# A nanobody against a DUF721 protein from Barnesiella

Our target was a DUF721 domain-containing protein from Barnesiella, and the sequence used may represent just one domain of it. The site was largely helical, with one stretch running from Glu37 to Tyr46 and another from Ser63 to Lys80.

Target sequence: MQRKETQSIGDILDEILQTQKLDIGLDGARARQAWQETMGEVVAQYTEQLSYEKGTLIVTLTSAILRNELFMCRSQIIQKLNDKIGRQTIQNIIFK

Starting nanobody: DVQLQESGGGSVQAGGSLTLSCTASGLGEMIIIDGWYRQAPGKERELIATIINGDGPRYKDSVQGRFIITRDNTGDNTKSTVTLQMNRLKPEDTAVYYCNTQLLAKLESTWGQGTRVTVSS

Backbone model:
């Protein structure tokens, strides 16, 4: 049995909202995975904590020197992470 | 382009020492991360030692206290030499050892071709 091709406007809006909500829920996992894949194993070992909140990736590093250097490259890091994810998930990074 | 040259591998009896060297050239004026990895037969490659300019070295537990990583920060910013002093070697240390240099500004890394270390009982 084939489903009807026609959807109500309400059905279409619900589908869009559910898809956006699911994508937002996965953004944190995508951001954390992109960090590990993009920054390499050594940087990952220096990463004590990694969390994501509403477009901001929060990175706690165990090296003050690494923290300062990555901050200076923050724009390049954001672009490479988003390229890896395939969408503009990360708008800012906070290094602690 | 960054190029790496590894040296110092070879055969040694258990309890012996070897020093591996990794020279990176083509570096700019940037902070780099150096690491030594090893891959034993039938095993995955593992990171065993790292050093960041100005920070202390870090080691995997299996080599802590026996291996010493050092970095020669000469006045020539286009070259860097990283050394892995391996002491009290065990047959379990038998592996191909690789150096890796990561350029933070480019978010890219370069691998050496590997140098074999064989430790006989």
């Amino acid at each position: 049995m084939q489903r009807k091709e026609t959807q109500s406007i309400g059905d279409i809006l619900d589908e869009i909202l559910q898809t956006q909500k699911l994508d937002i829920g996965l953004d944190g996992a995508r951001a954390r995975q992109a960090w590990q894949e993009t920054m390499g194993e050594v940087v990952a070992q220096y990463t004590e904590q990694l969390s994501y909140e509403k477009g901001t990736l929060i990175v706690t590093l165990t090296s003050a020197i690494l923290r300062n250097e990555l901050f200076m490259c923050r724009s390049q890091i954001i672009q490479k992470l988003n390229d890896k994810i395939g969408r503009q998930t990360i708008q800012n990074i906070i290094f602690k | 382009d960054v190029q790496l040259q590894e040296s110092g591998g070879g055969s040694v009896q258990a309890g012996g020492s070897l020093t591996l060297s990794c020279t990176a050239s083509g570096l700019g004026e940037m902070i780099i991360i150096d690491g030594w990895y090893r891959q034993a037969p039938g095993k995955e490659r593992e990171l065993i030692a790292t050093i960041i300019n100005g920070d202390g070295p870090r080691y995997k537990d299996s080599v802590q206290g026996r291996f010493i990583i050092t970095r020669d920060n000469t006045g020539d910013n286009t070259k860097s030499t990283v050394t892995l002093q391996m002491n009290r070697l065990k047959p379990e240390d038998t592996a191909v050892y690789y150096c890796n240099t990561q350029l933070l500004a480019k978010l890219e890394s370069t691998w050496g071709q590997g140098t074999r270390v064989t430790v006989s009982s």

Numbering runs sequentially along each chain, without antibody conventions. Every structure and every effect on binding described here was computed, and none was measured.

In the starting model, the nanobody's CDR1 set Ile31 against target Glu69 and Ile33 against target Val42, while framework Leu47 covered target Glu41, Val42 and Gln45. CDR2 faced the target's Val42, Tyr46, Thr62, Ser63 and Leu66, and CDR3 reached its Met39, Leu66, Ile77 and Lys80. At each step, a script mutated the best design so far, the incumbent, and the result was compared with it. Mutations always refer to the nanobody.

## The CDR2 and CDR3 footprints

We began in CDR2 with Thr50Val and Ile52Thr, a pair predicted to be very harmful. Thr50 had rested on target Val42, and Ile52 on target Tyr46 and Leu66. The mutant could not be placed reliably, so its contacts were unknown. A polar threonine may have suited that greasy surface poorly, though the loss of the hydroxyl at 50 could also have mattered.

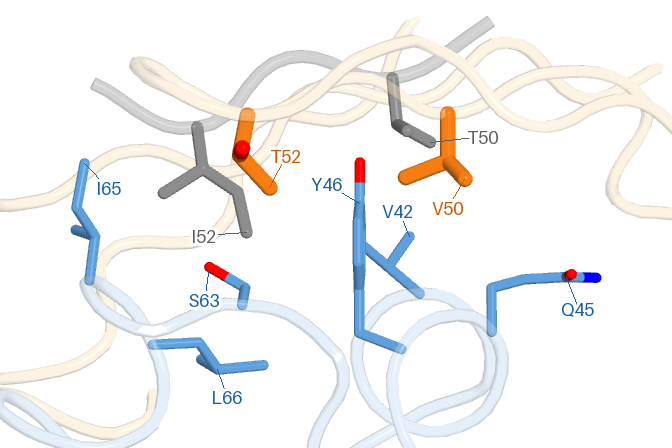
Thr50Val and Ile52Thr near target Val42, Tyr46 and Leu66, with old side chains in gray, new ones in orange and target residues in blue. Only one of the repeated predictions is pictured each time, with dashes for its possible hydrogen bonds; a bond that most other predictions lack is treated as absent in the text.

In CDR3, Leu104Met with Leu107Thr was predicted to be harmful. Leu104 had leaned on target Leu66, and Leu107 on target Met39, Ile77 and Lys80. Again there was no trustworthy model of the complex. One possible cost was bringing a hydroxyl to the largely nonpolar patch facing 107.

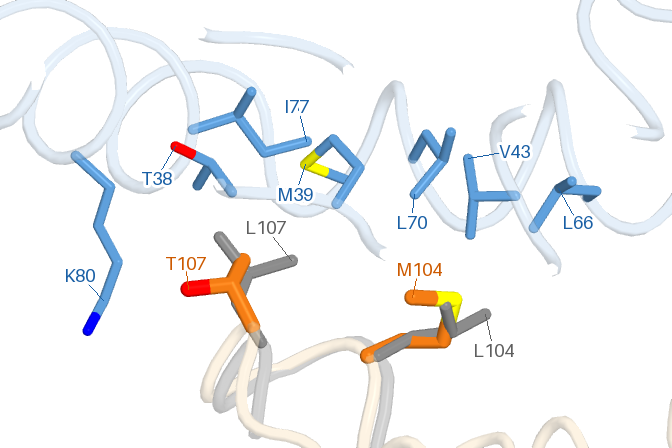
Leu104Met and Leu107Thr beside target Met39, Leu66, Ile77 and Lys80.

Gly54Ala and Arg58Ile, both in CDR2, were also predicted to be harmful. Gly54 had only grazed target Ile65, but Arg58 had lain against target Tyr46 and hydrogen-bonded to Thr62, including its backbone. Isoleucine cannot make those bonds, although the mutant's placement was too uncertain to show what happened. The starting design remained the incumbent.

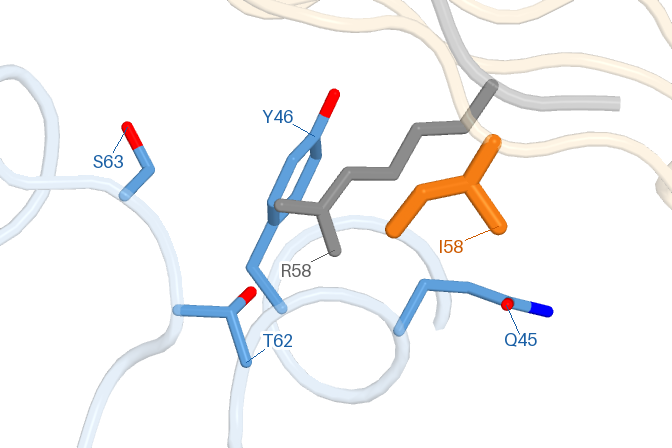
Arg58Ile near target Tyr46 and Thr62.

The next step combined Leu107Val and Ser109Gln in CDR3 and was predicted to be helpful. Valine kept leucine's contacts with target Met39, Ile77 and Lys80, while Gln109 brushed target Gly40, where serine had had no steady partner. Valine resembles threonine in shape but lacks the hydroxyl, which suggested that this patch preferred a nonpolar side chain. Neither mutation could be credited alone, and both entered the incumbent.

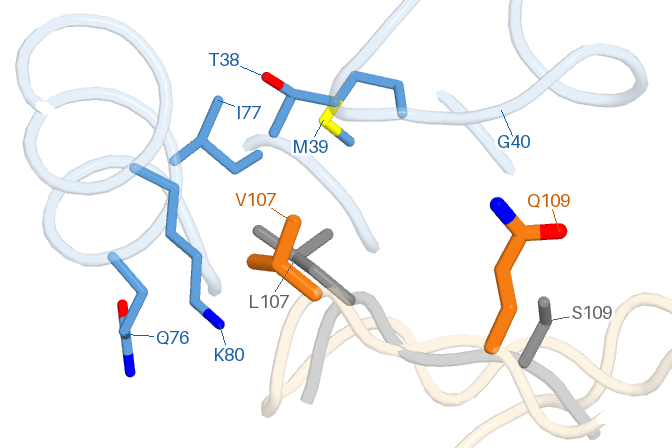
Leu107Val and Ser109Gln with target Met39, Gly40, Ile77 and Lys80.

## Around target Tyr46 and Leu66

Ile52Val with Gly56Thr was predicted to be harmless, though no gain. In CDR2, valine met target Tyr46 as isoleucine had, and position 56 still only skimmed that ring. Target Leu66 exchanged partners, losing the binder's Leu104 and gaining its Ile33. The incumbent stayed.

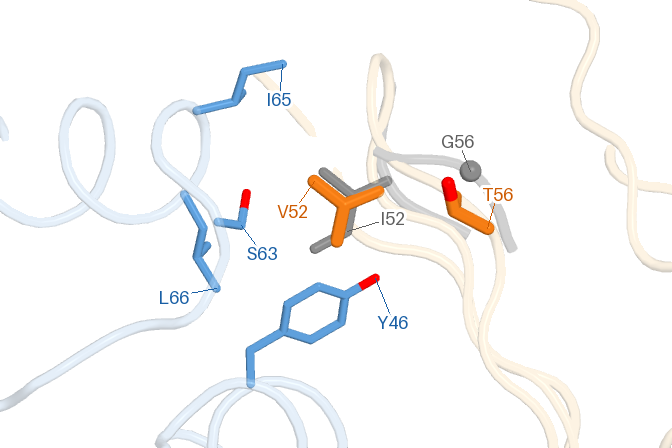
Ile52Val and Gly56Thr near target Tyr46 and Leu66.

Pairing Ile52Val with Leu104Ile was likewise predicted to be harmless, and was not kept. Val52 again held target Tyr46. Leu104 had touched target Leu66 and Leu70, whereas isoleucine, which branches closer to the backbone, met Glu69, Leu70 and Cys73. That helix seemed to offer more than one resting place for an aliphatic side chain.

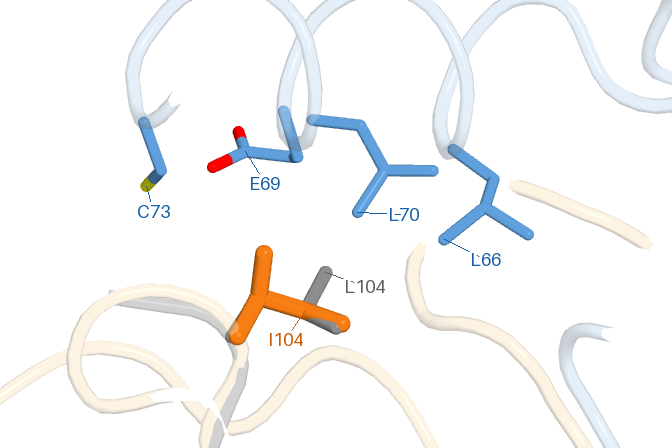
Leu104Ile against target Leu66, Glu69, Leu70 and Cys73.

Ile52Val together with Arg58Lys made no real predicted difference either, leaving the incumbent in place. Valine behaved as before. Lysine gave up arginine's hydrogen bond to target Thr62 but lay along Gln45 and Tyr46. That particular bond therefore looked dispensable, at least with a long, positive side chain still present.

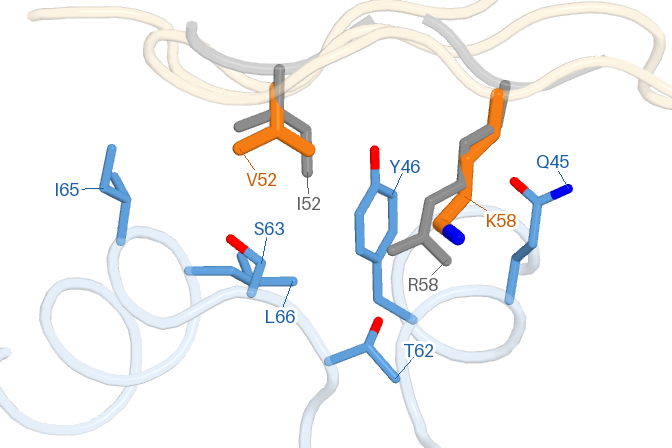
Arg58Lys and Ile52Val near target Gln45, Tyr46 and Thr62.

Then came Gly54Pro, Arg58Lys and Leu104Ile, predicted to be harmful as a set. Proline pressed on target Ile65, which glycine had scarcely reached. Lys58 kept target Tyr46 without the Thr62 bond, and Ile104 touched target Leu66, Glu69 and Leu70. Since the latter mutations had each been tolerated, suspicion fell on proline. The loop may have needed glycine's backbone freedom at 54, which would also fit the earlier alanine result.

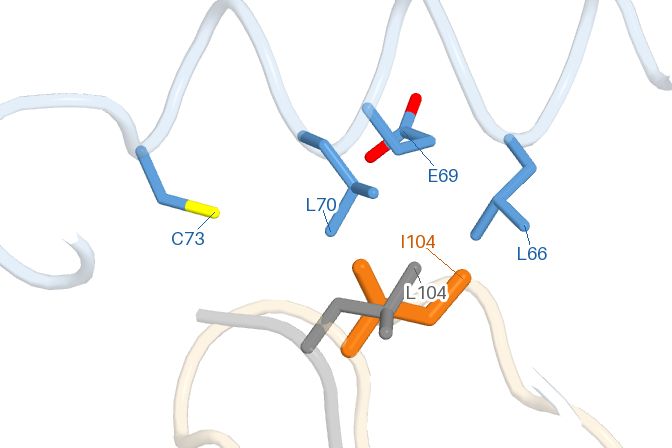
Leu104Ile among target Leu66, Glu69 and Leu70.

Thr50Ser and Gly56Pro, within CDR2, were predicted to be helpful. The smaller serine stayed against target Val42, and proline, like glycine, made only glancing contact with target Tyr46. Elsewhere, the binder's Arg58 gained a hydrogen bond to the backbone of target Gln45, and its Leu104 left target Leu66. Proline may have steadied the loop in a useful shape, but the pair was not separated. Both joined the incumbent.

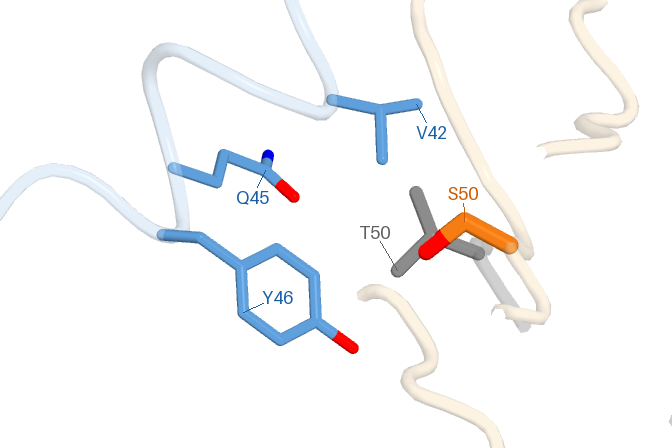
Thr50Ser beside target Val42, Gln45 and Tyr46.

## Target Ser63 and the neighboring helices

Ile33Met in CDR1 with Asp55Gly in CDR2 was predicted to be very harmful. Ile33 had sat on target Val42, and Asp55 had hydrogen-bonded to target Ser63. No dependable binding arrangement emerged for the mutant. Glycine removed the bonding carboxylate and methionine replaced a compact side chain with a flexible one, so either could have been responsible.

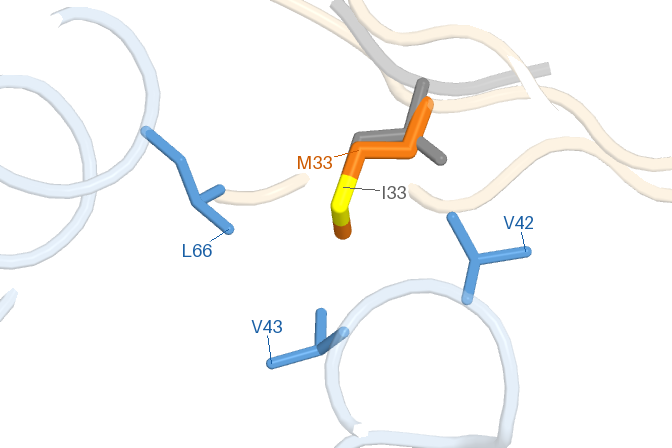
Ile33Met near target Val42, Val43 and Leu66.

Ile32Val, Asp55Leu and Leu104Ser, spread across all three CDRs, were predicted to be very harmful as well. Val32 lost isoleucine's contact with target Glu69. Leu55 lay against target Tyr46, Ser63 and Ile65, but without aspartate's hydrogen bond. Ser104 traded nonpolar contact with target Leu70 for a hydrogen bond to Glu69.

The effects spread further. Binder Ser50 gained a bond to target Gln45 and Ile52 reached target Val42, but Arg58 lost its bond to target Thr62, and Val107 left target Gln76 and Ile77. Both replacements of Asp55 had accompanied large predicted losses, suggesting that its bond mattered, though neither was tested alone.

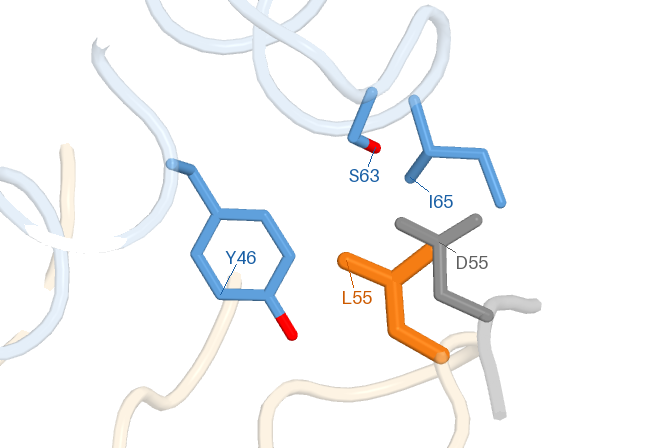
Asp55Leu with target Tyr46, Ser63 and Ile65.

For Ile32Ser with Arg58Gln, the prediction was harmful. Serine, too, lost touch with target Glu69. Glutamine remained on target Tyr46 but made none of arginine's hydrogen bonds to Tyr46, Thr62 and the Gln45 backbone. Binder Ile52 and Leu104 picked up nonpolar contacts while Val107 lost target Gln76, and the gains apparently did not compensate.

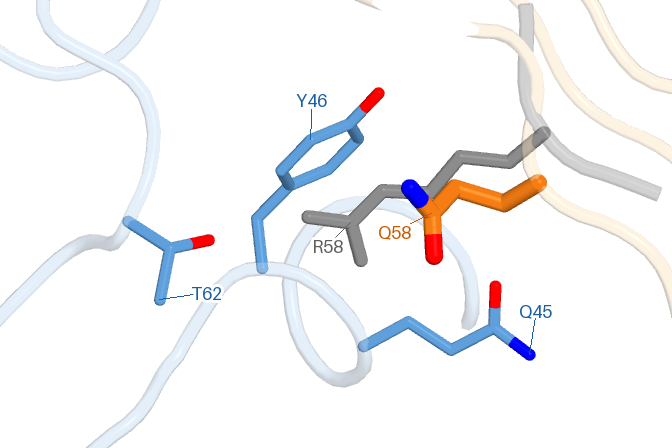
Arg58Gln near target Gln45, Tyr46 and Thr62.

Ser50Gly, Arg58Asn and Ala105Ser together were predicted to be harmful, so the incumbent again stood. Gly50 only brushed target Val42, where serine had made firm contact. Asn58 met target Gln45 and kept a bond to Tyr46, but lost the bonds to Thr62 and the Gln45 backbone. In CDR3, position 105 kept its backbone bond to target Gln76. Binder Asp55 and Pro56 gained contacts with target Tyr46, yet the lost bulk at 50, or the lost reach and charge at 58, may have counted for more.

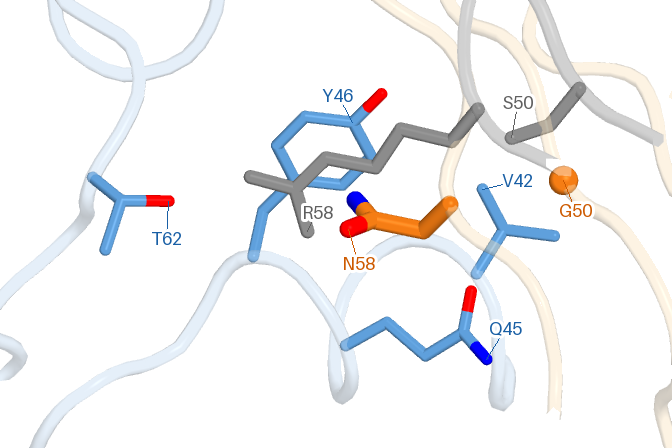
Arg58Asn and Ser50Gly near target Val42, Gln45, Tyr46 and Thr62.

## From target Met39 to Cys73

Ile52Val, Arg58Lys and Gln102Leu were predicted to be helpful in combination. Val52 kept target Tyr46 and released Leu66, while Lys58 lay along target Gln45 and Tyr46 without arginine's hydrogen bonds. In CDR3, Gln102 had bonded to the backbone of target Met39, and leucine made nonpolar contact with that residue instead. Binder Ile33 also gained target Val43 and Leu66, and Ser50 bonded to target Gln45.

The two CDR2 mutations had been neutral together on an earlier incumbent, so leucine against a greasy methionine was the likeliest source of the gain, although the background had since changed. All three were carried forward.

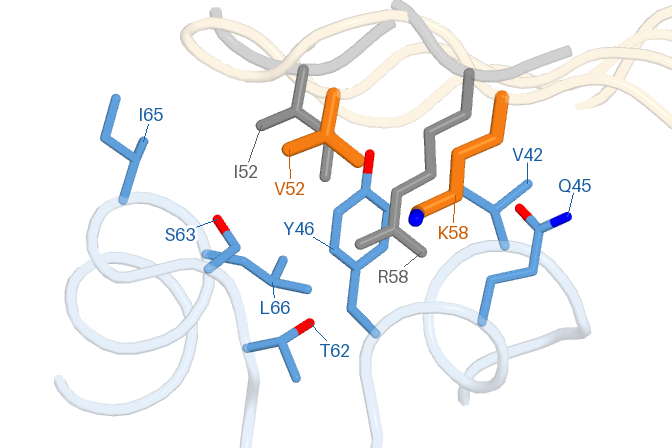
Arg58Lys and Ile52Val with target Gln45, Tyr46, Thr62 and Leu66.

Glu29Ser with Pro56Thr was predicted to be harmful. Position 29, in CDR1, had no steady target partner in either form. Thr56 gained a backbone hydrogen bond to target Tyr46, which proline had only skimmed, so the contacts did not explain the loss. Threonine had earlier seemed no better than glycine here, consistent with a role for proline in shaping the loop.

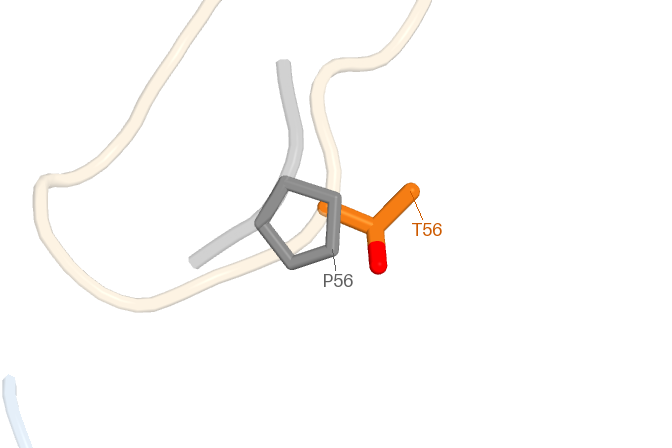
Pro56Thr, with no target residue close enough to be drawn.

Asp34Thr and Leu104Ile were predicted to be harmless but brought no advance. Position 34, in CDR1, stayed at the fringe of target Val42, and position 104 shifted from target Leu70 to Glu69 and Cys73. Binder Ile31 replaced Ile32 against target Glu69, and Ile33 lost target Val43 and Leu66. These exchanges seemed to balance, and the incumbent was retained.

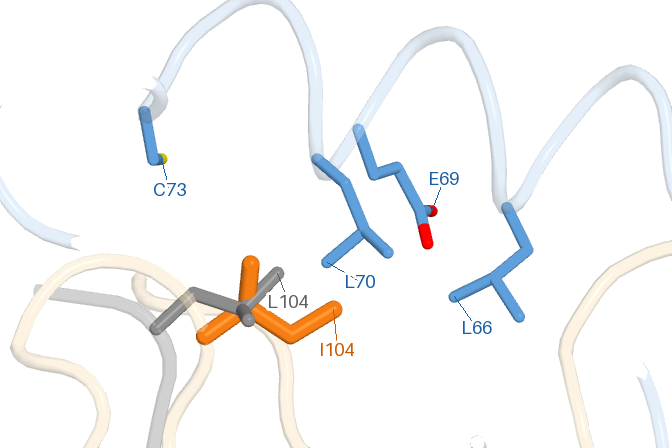
Leu104Ile near target Glu69, Leu70 and Cys73.

With Gly35Trp as its partner, Leu104Ile was predicted to be harmful. Tryptophan, at the end of CDR1, pressed on target Val42, which glycine had hardly touched, and Ile104 added target Glu69 and Cys73 to Leu70. Binder Tyr37 gained a hydrogen bond to target Glu41, but Leu47 lost target Gln45, and Ile33 again lost Val43 and Leu66. As Ile104 had been tolerated before, crowding by the large ring was the more plausible cause.

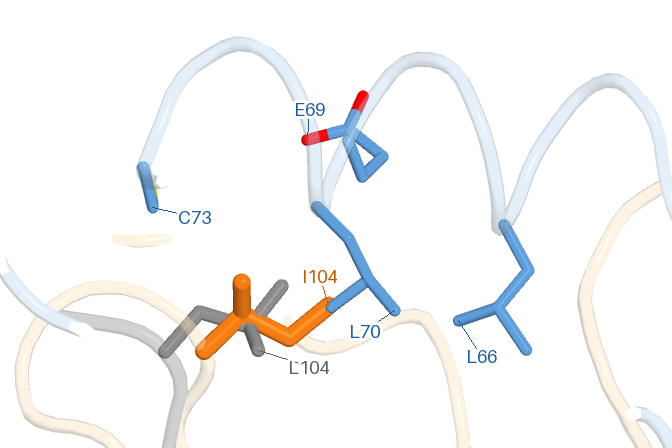
Leu104Ile alongside target Leu66, Glu69, Leu70 and Cys73.

Asp34Thr with Ser50Thr was predicted to be harmless, without displacing the incumbent. Thr34 again only grazed target Val42. Thr50 kept Val42 and added target Tyr46, but lacked serine's bond to Gln45. Binder Ile33 gained target Tyr46 as Asp55 lost it, while Tyr37 and Val52 reached target Val42 and Ile65, respectively. Serine and threonine thus appeared about equally suitable at 50.

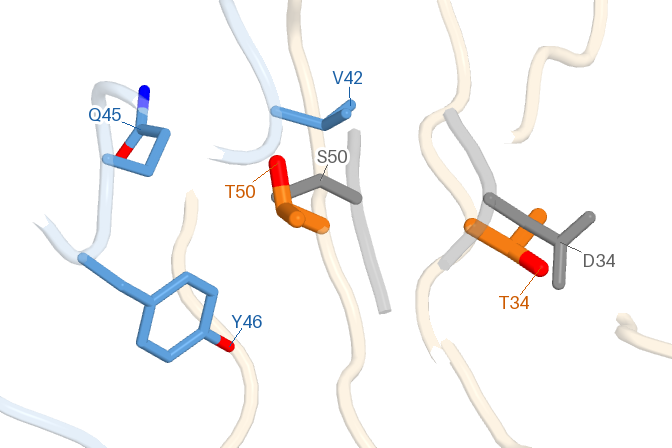
Ser50Thr and Asp34Thr near target Val42, Gln45 and Tyr46.

## The whole interface

The best design overall carried Thr50Ser, Ile52Val, Gly56Pro, Arg58Lys, Gln102Leu, Leu107Val and Ser109Gln. It was predicted to bind far better than the starting nanobody, with a confidently modelled interface.

Final nanobody: DVQLQESGGGSVQAGGSLTLSCTASGLGEMIIIDGWYRQAPGKERELIASIVNGDPPKYKDSVQGRFIITRDNTGDNTKSTVTLQMNRLKPEDTAVYYCNTLLLAKVEQTWGQGTRVTVSS

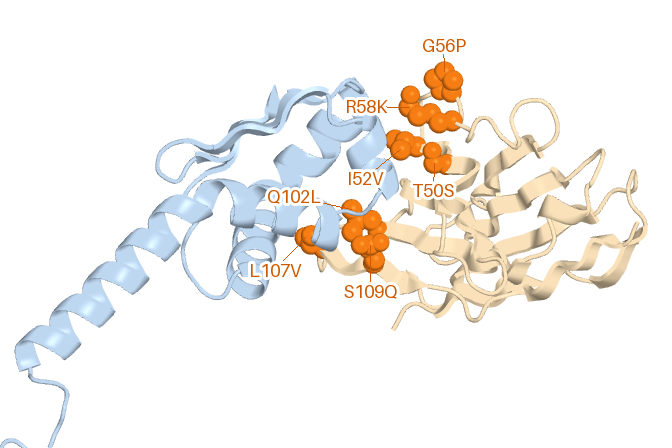
The final complex, with the target in pale blue, the binder in pale orange and the side chains that differ from the start as orange spheres.

So what did this target want? The predictions favored aliphatic side chains over its nonpolar surface: binder Ile33 on target Val42, Val43 and Leu66, valine or isoleucine at 52 on target Tyr46, and leucine or isoleucine at 104 near target Leu70. They also favored Leu102 and Val107 around target Met39, with Val107 extending to Gln76, Ile77 and Lys80. Binder Ile32 met target Glu69, and framework Tyr37 and Leu47 covered the target's Glu41 edge.

Among polar residues, they favored serine or threonine at 50 beside target Val42, aspartate at 55 bonding to target Ser63, and a long, positive lysine or arginine at 58 along target Tyr46. Gln109 ended up bonded to the backbone of target Glu37. Glycine at 54 and proline at 56 seemed to suit the shape of CDR2.

The predictions argued against small polar residues at 32, 52, 104 or 107, removing Asp55, shorter uncharged residues at 58, and replacing the glycines at 35 or 54. Each warning rested on combined mutations, so each remained an inference. An added contact or hydrogen bond was not, by itself, a sign of better predicted binding.